An alanine at the end of a strand, just ahead of a glycine-rich loop, was the landmark of this site on RelE, an addiction module toxin from Alphaproteobacteria. Beside it ran a helix studded with acidic residues. The binder was a 115-residue nanobody, numbered sequentially along its chain, as was the target. All structures and outcomes here reflect a model's predictions, and none was measured in a laboratory.

Target sequence: MAYKIIMSTPLHAVAETPQYLKDCAAAGLTEDERKAIVDSVAGDPRQGVEIRGSGGVRKIRVAGRGKGKSGGYRVMLAYITPHAPVYLLALLSKGDRANFTAAEITGFKALTTAIGQYWRKGQE

Starting nanobody: QVQLVESGGALVQPGGSLRLSCAASGFTGPLRYMRWYRQAPGKEREWVAGMWGSGGGTSYEDSVKGRFTISRDDARNTVYLQMNSLKPEDTAVYYCNVASGGNYWGQGTQVTVSS

This is the structural model for those sequences.
């Protein structure tokens, strides 16, 4: 199929981090399922709910694997600047805790700061 | 061209049921990831339900779990949302979304739950 821009929103580049790929493998996501997540994020990089204090990490819901898994997974993503790809950081099951610790939030903030600094070079 | 068209939105009384449909056309293969979202006036759009095209699973927002069911008919390339035990807080525009070679949205269908 030839690529077509059907509507107005441009597709954003998406980077699957090593941790995210490891999480996907552990969860048993197929290549088609990973591609669908990439498509979703590339077309709507600001979806989901921002984690307070993280410097821009968002979580989105995706369907779980297996019948009856009611909560599914959460994908952690960071879209820090239009010049950078959207980073897929982790995939967590719904059974994970509702809140992150202060240390984890600080770690997210450090990561989003580093992403922002790395990609700032492309701006004038 | 890819198109998603929702239908089935209506005014219903609390406790009622509705079935929303999302007819998909123009896709070059099976739908990979199908979702329903909703947006109430003055609120951000929220995820309601999702399902994998592989038949691998479904997921629901906590507030609709047990009342709503996402399903599909592959022969008609149509995604459904069966909504039971409707409450006034379910009032919203419901949007179909498909992530499959792109990220596509329908225009929405209005559901109003009111006496």
């Amino acid at each position: 199929m030839a690529y077509k821009i059907i509507m107005s929103t441009p597709l954003h580049a998406v980077a699957e981090t090593p941790q995210y790929l490891k999480d996907c493998a552990a969860a048993g996501l197929t290549e088609d399922e990973r591609k669908a997540i990439v498509d979703s994020v590339a077309g709507d990089p600001r979806q989901g709910v921002e984690i307070r204090g993280s410097g821009g990490v968002r979580k989105i819901r995706v369907a779980g694997r297996g019948k009856g898994k009611s909560g599914g997974y959460r994908v952690m993503l960071a879209y820090i600047t239009p010049h950078a790809p959207v980073y897929l950081l982790a995939l967590l099951s719904k059974g994970d805790r509702a809140n992150f610790t202060a240390a984890e939030i600080t770690g997210f903030k450090a990561l989003t700061t580093a992403i922002g600094q790395y990609w700032r070079k492309g701006q004038e | 061209q890819v198109q998603l068209v929702e239908s089935g939105g209506a005014l219903v009384q609390p406790g009622g049921s509705l079935r929303l449909s999302c007819a998909a056309s123009g896709f070059t293969g099976p739908l990979r990831y199908m979702r329903w979202y909703r947006q109430a006036p003055g609120k951000e759009r929220e995820w309601v339900a999702g399902m994998w095209g592989s038949g691998g699973g479904t997921s629901y927002e906590d507030s609709v779990k047990g009342r709503f069911t996402i399903s599909r008919d592959d022969a008609r390339n149509t995604v459904y949302l069966q909504m039971n035990s409707l409450k006034p807080e379910d009032t919203a525009v419901y949007y179909c979304n498909v992530a499959s070679g792109g990220n596509y949205w329908g225009q929405g269908t209005q559901v109003t739950v009111s006496s």

At the outset, the binder's W52 in CDR2 lay between that alanine, the target's A63, and the helix. In CDR1, R32 formed a salt bridge with the target's D32, while CDR3 ran past the target's D39, S40 and G43. Each variant was built on the incumbent, the best design up to that point, and compared with it.

The first variant changed G to D at position 102, where the CDR3 glycine only grazed the target's D39. Predicted affinity stood far below that of the incumbent. The model could not place the binder with confidence. A carboxylate beside D39 may have been repelled, or the loop may have needed glycine's flexibility.

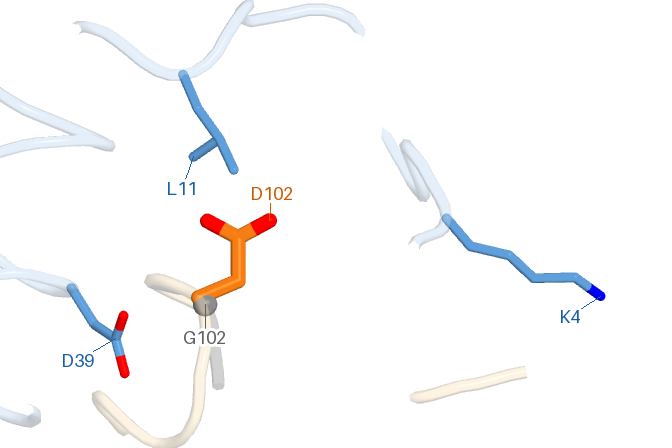
G to D at position 102, laid onto the incumbent's pose near the target's K4, L11 and D39, with the old side chain gray, the new one orange and target residues blue. The close-ups each come from a single predicted structure, whose polar contacts are dashed; the text counts only contacts that most of the models share.

The same glycine beside the target's D39 was next changed from G to Y at position 102. In the modelled complex, this was a strongly affinity-reducing change, again without a reliable pose. Since an uncharged ring fared like aspartate, limited room or backbone geometry seemed a better explanation than charge alone.

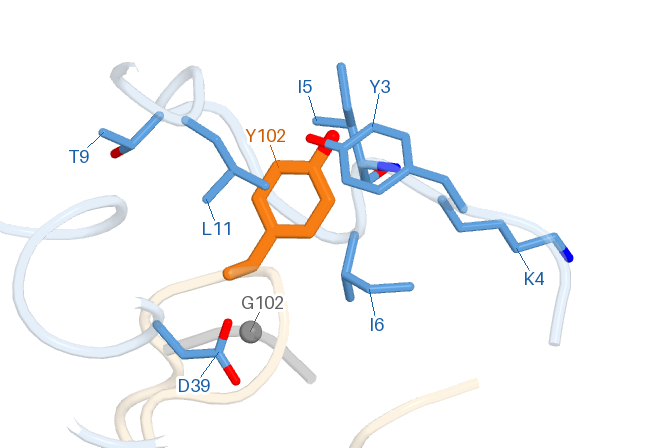
G to Y at position 102, laid onto the incumbent's pose near the target's K4, I6, L11 and D39.

G to A at position 101 altered the neighboring glycine, whose backbone hydrogen-bonded to the target's D39. Predicted affinity was far lower than the incumbent's, and the binder's placement was uncertain. Only a methyl group had been added, suggesting that this turn favored a conformation most accessible to glycine.

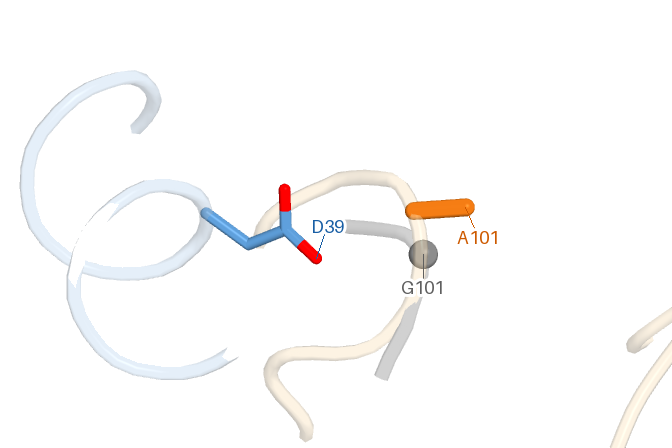
G to A at position 101, with the target's D39.

W to M at position 52 replaced the ring that packed against the target's E33, I37, V62 and A63, at a position that also hydrogen-bonded to the backbone of A63 and G64. Per the model, this probably boosted affinity, and the variant became the incumbent. Methionine touched only the target's A36. The binder's N103 gained a hydrogen bond to the backbone of the target's S40, while S54 lost its bond to the target's E33. These sparser contacts did not explain the gain.

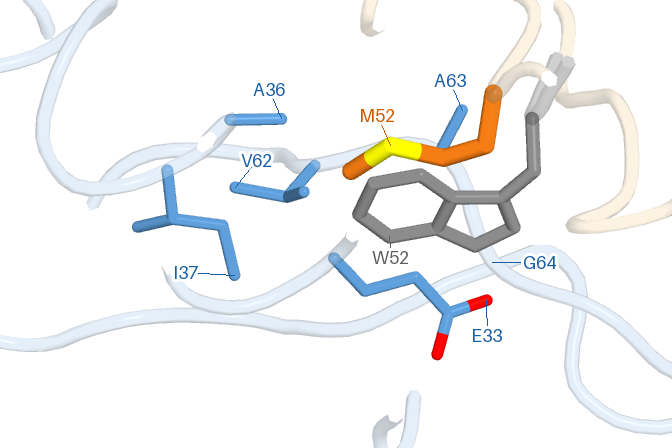
W to M at position 52, among the target's E33, A36, I37, V62, A63 and G64.

The next variant combined Y to M at position 33, M to W at 52, T to I at 58 and N to Y at 103. On the target, Y33 had contacted V62 and A63, M52 had touched A36, T58 had brushed A63 and G64, and N103 had met S40 and G43. For predicted binding, the set was highly beneficial, and it was carried forward.

The pose shifted. M33 settled against the target's A36, I37 and V62, and W52 recovered its former contacts and added L29. Y103 lay across the target's S40, G43 and D44, while I58 stayed peripheral. The binder's S54 regained its bond to E33, and G56 paired backbones with the target's G66. A flexible methionine may have shared the hydrophobic patch with tryptophan better than tyrosine had, but no mutation could be credited alone.

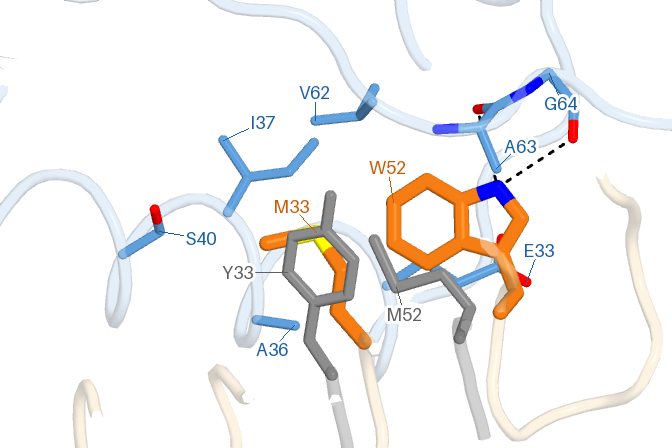
M to W at position 52 and Y to M at 33, against the target's E33, A36, I37, V62 and A63.

S to D at position 100 changed a CDR3 serine at the fringe of the target's D39. Computed affinity fell below the incumbent's. The aspartate made equally little contact, so longer-range repulsion from the acidic helix was a plausible cause.

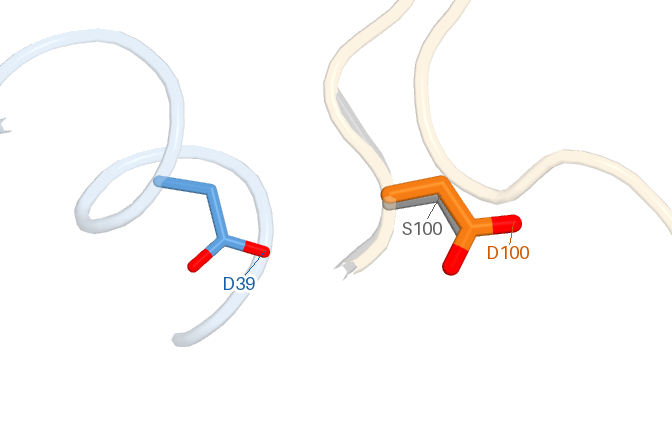
S to D at position 100, beside the target's D39.

Another variant joined G to S at position 56, G to D at 57, S to N at 100 and Y to L at 103. On the target, G56 had bonded to G66, G57 had skimmed A63, G64 and G66, S100 had grazed D39, and Y103 had covered S40, G43 and D44. Together these were predicted to be strongly affinity-reducing. S56 made no lasting contact, and N100 stayed marginal. D57 bonded to the target's G66 backbone but approached the like-charged E33, and L103 retained only G43. Repulsion and lost packing could both have contributed.

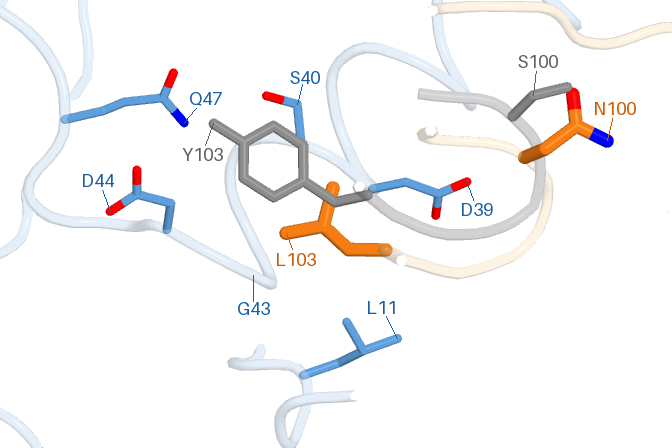
Y to L at position 103 and S to N at 100, near the target's D39, S40, G43, D44 and Q47.

G to I at position 57 was then tried alone, where the glycine lightly touched the target's A63, G64 and G66. Modelled affinity was far lower than the incumbent's. Isoleucine packed against the target's A63, G64 and R65, but the binder's G56, S59 and Y60 lost hydrogen bonds to the backbone of the target's G66, G64 and S70, respectively. The branched side chain probably wedged the two chains apart.

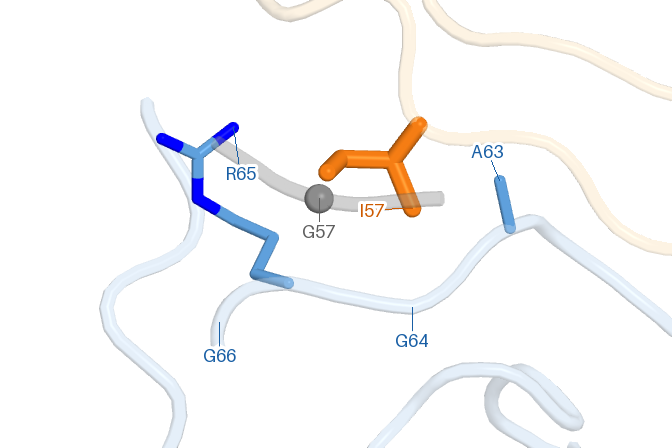
G to I at position 57, beside the target's A63, G64, R65 and G66.

S to G at position 54, G to P at 57 and Y to Q at 103 came together. S54 had bonded to the target's E33, G57 had bordered its glycine-rich loop, and Y103 had rested on S40, G43 and D44. The model suggested that this lowered affinity. G54 lost the E33 bond, and Q103 no longer reached D44. P57 packed against the target's G64 and R65, while W52 and G56 lost bonds to that loop, perhaps because proline constrained CDR2.

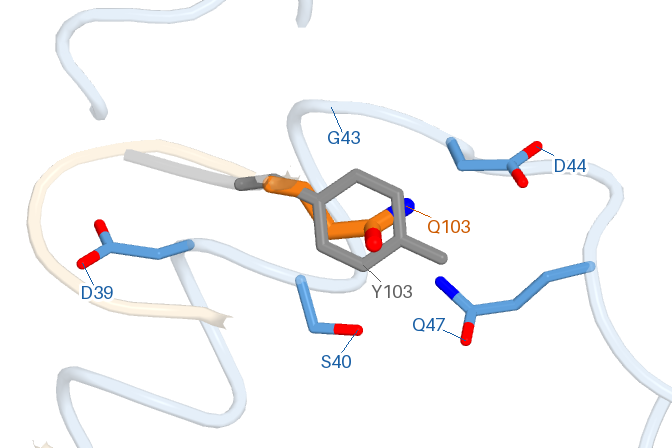
Y to Q at position 103, with the target's D39, S40, G43, D44 and Q47.

The following variant carried R to N at position 35, I to T at 58 and S to G at 59. On the target, R35 had bonded to S40 and the R61 backbone, and I58 had brushed A63, G64 and S70. S59 had packed on A63 and bonded to the backbone of G64, S70 and G72. For predicted binding the combination was beneficial, and it became the incumbent.

N35 made no steady contact, and G59 lay lightly along the target's loop, but T58 now paired backbones with G64. The binder's W47, A99 and Y103 gained contacts with the target's V62, A36 and Q47, respectively, although M33 lost I37. Smaller side chains may have let the surfaces settle closer, but the individual effects were not separated.

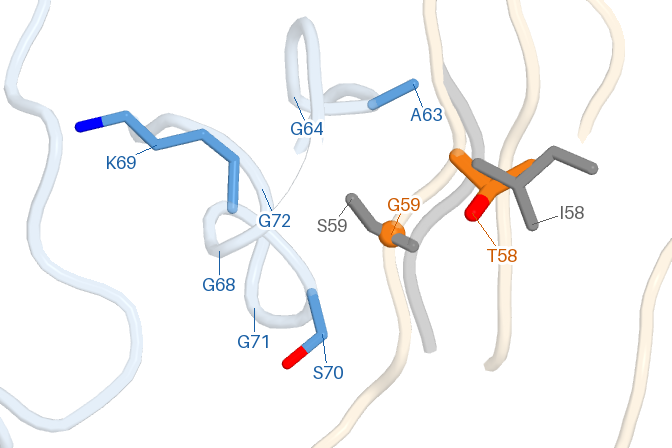
S to G at position 59 and I to T at 58, along the target's A63, G64 and G68 to G72.

S to T at position 54 added a methyl to the serine bonded to the target's E33. Predicted affinity stood about level with that of the incumbent, which was retained. Threonine only grazed the target's E33 and R65, and G56 lost its bond to G66. A new salt bridge between the binder's E61 and the target's R61 may have compensated.

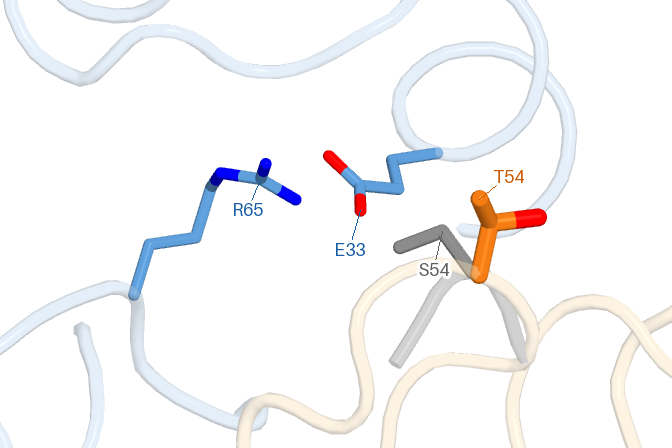
S to T at position 54, near the target's E33 and R65.

R to Y at position 32, G to N at 50, S to N at 100 and G to Y at 101 were made together. On the target, R32 had paired with D32 near the like-charged K35, G50 had grazed A63, and S100 and G101 had flanked D39, the latter through a backbone bond. In the model this was a severely affinity-reducing set, with no dependable pose. Losing the salt bridge may have mattered, though even alanine at 101 had been enough to unsettle the starting design.

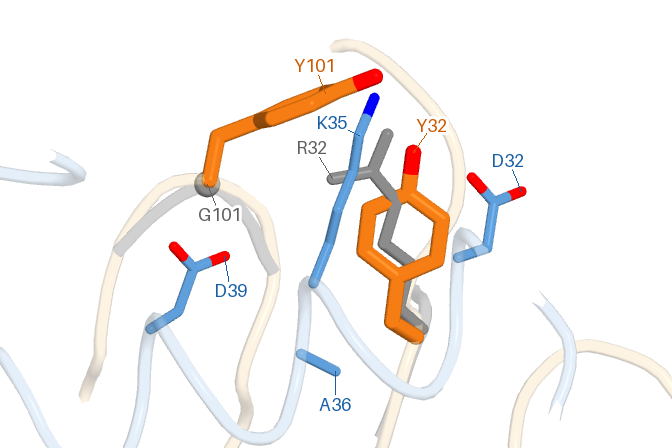
R to Y at position 32 and G to Y at 101, laid onto the incumbent's pose near the target's D32, K35, A36 and D39.

Next came N to R at position 35, W to F at 52, G to D at 57 and S to Q at 100. N35 had lacked a steady partner, W52 had spanned the target's helix and strand, G57 had skimmed A63 through G66, and S100 had grazed D39. Predicted affinity was far lower than the incumbent's. In a shifted pose, R35 bonded to the target's S40, D57 formed a salt bridge with R65, and Q100 remained peripheral. F52 kept much of the packing but lost the bonds to the A63 and G64 backbone. The new polar contacts apparently could not make up for a poorer CDR2 fit.

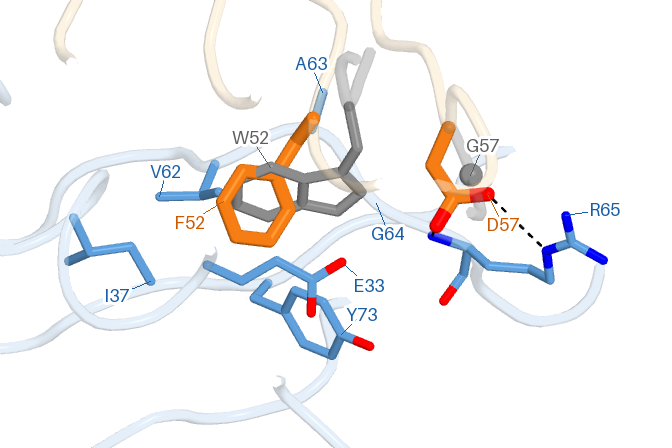
W to F at position 52 and G to D at 57, among the target's E33, I37, V62 to R65 and Y73.

T to D at position 58 changed the residue whose backbone bonded to the target's G64. Per the model, it probably left affinity about unchanged, and threonine stayed. Aspartate kept the same bond, as might be expected of a main-chain contact.

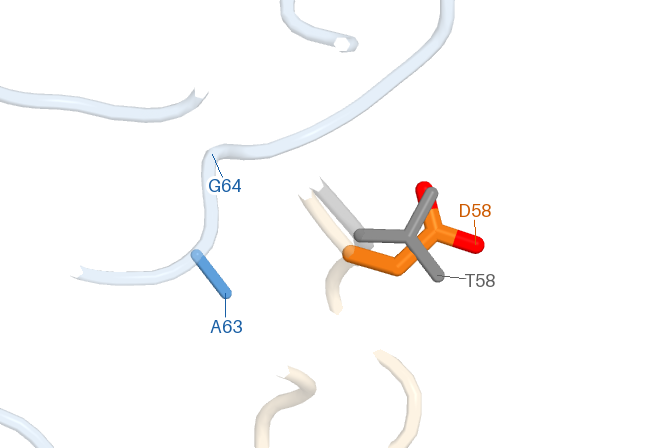
T to D at position 58, beside the target's A63 and G64.

T to K at position 58 put the opposite charge on that partner of the target's G64. For predicted binding this was neutral, and the incumbent held. The backbone bond persisted, and the binder's D62 gained a salt bridge with the target's K94. Tolerance of either charge suggested that the side chain at 58 contributed little.

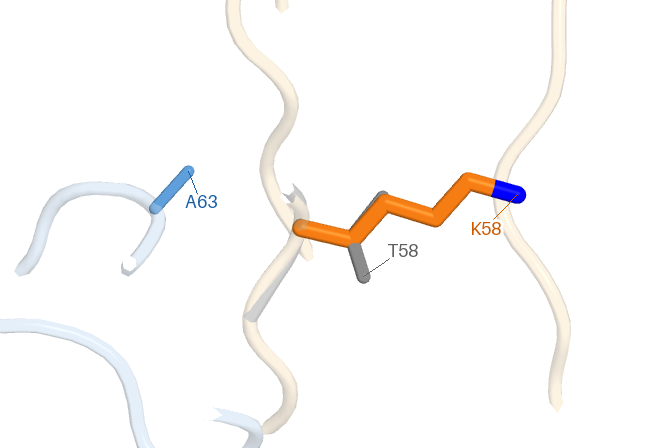
T to K at position 58, beside the target's A63.

A further variant combined W to Y at position 52, G to D at 57 and G to S at 59. W52 had filled the space between the target's helix and strand, and both glycines had lightly touched its loop. Computed affinity stood below the incumbent's. Y52 kept the bond to the target's A63 but lost I37, V62 and the bond to G64. D57 paired with the target's R65 and S59 bonded to G64, while G56 lost its backbone partner and T58 switched to G68. Poorer filling of the hydrophobic patch may have combined with a displaced loop.

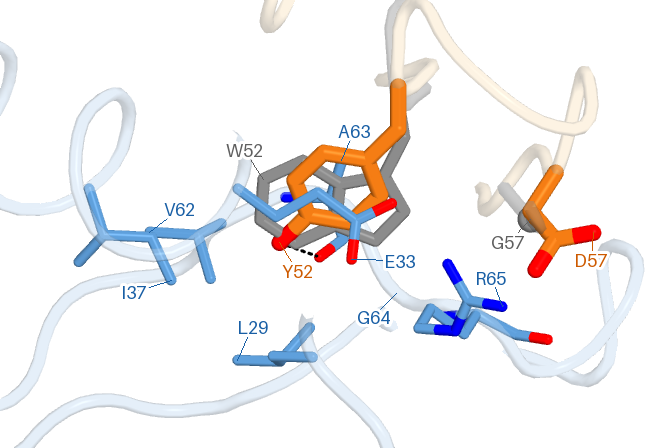
W to Y at position 52 and G to D at 57, among the target's L29, E33, I37 and V62 to R65.

G to V at position 50, G to Q at 56, G to T at 59 and G to F at 101 were also tried together. On the target, these glycines had respectively grazed A63, bonded to G66, lined the loop and bonded to D39. The modelled change was strongly affinity-reducing. V50 packed against the target's V62 and A63, T59 bonded to G64, and Q56 and F101 kept their backbone bonds. However, the binder's T58 and Y60 lost their pairing with the target's G64 and S70, and W47 lost V62. Added bulk probably disturbed the close fit.

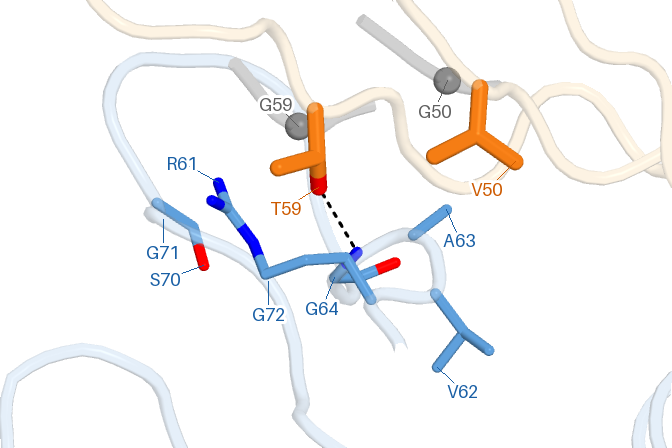
G to T at position 59 and G to V at 50, near the target's R61 to G64 and S70 to G72.

The best design overall was the incumbent that acquired N35 and G59. It had a confidently modelled interface and was predicted to bind far better than the start. Its net mutations were Y to M at position 33, R to N at 35, S to G at 59 and N to Y at 103.

Final nanobody: QVQLVESGGALVQPGGSLRLSCAASGFTGPLRMMNWYRQAPGKEREWVAGMWGSGGGTGYEDSVKGRFTISRDDARNTVYLQMNSLKPEDTAVYYCNVASGGYYWGQGTQVTVSS

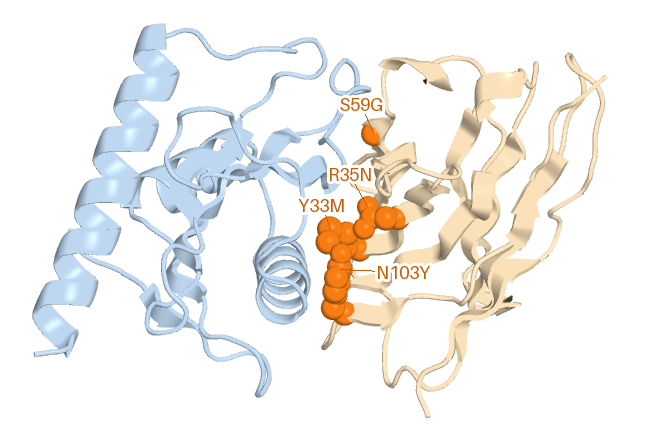
The whole final complex, with the target pale blue, the binder pale orange and side chains that differ from the start as orange spheres.

The predictions favored hydrophobic packing between the target's helix and strand, with M33 on A36 and V62, W52 reaching L29, I37, V62 and A63, and W47 on R61 and V62. Tryptophan suited position 52 alongside M33, although methionine had outperformed it in the starting design. Along the helix, the favored design placed R32 against the target's D32, S54 against E33 and the broad ring of Y103 over S40, G43 and D44, with a hydrogen bond to Q47. Support for M33, N35, G59 and Y103 came only from combined mutations.

At the target's glycine-rich loop, the predictions favored a close backbone approach, with the binder's G56, T58 and Y60 pairing with G66, G64 and S70. That went with glycine at 57 and probably small residues at 50, 56 and 59, while 58 accepted either charge and 54 accepted threonine. Near the target's D39, they favored glycine at 101 and 102 and no acidic residue at 100. Above all, they argued against adding bulk where the backbones met, even when the larger side chain made new contacts.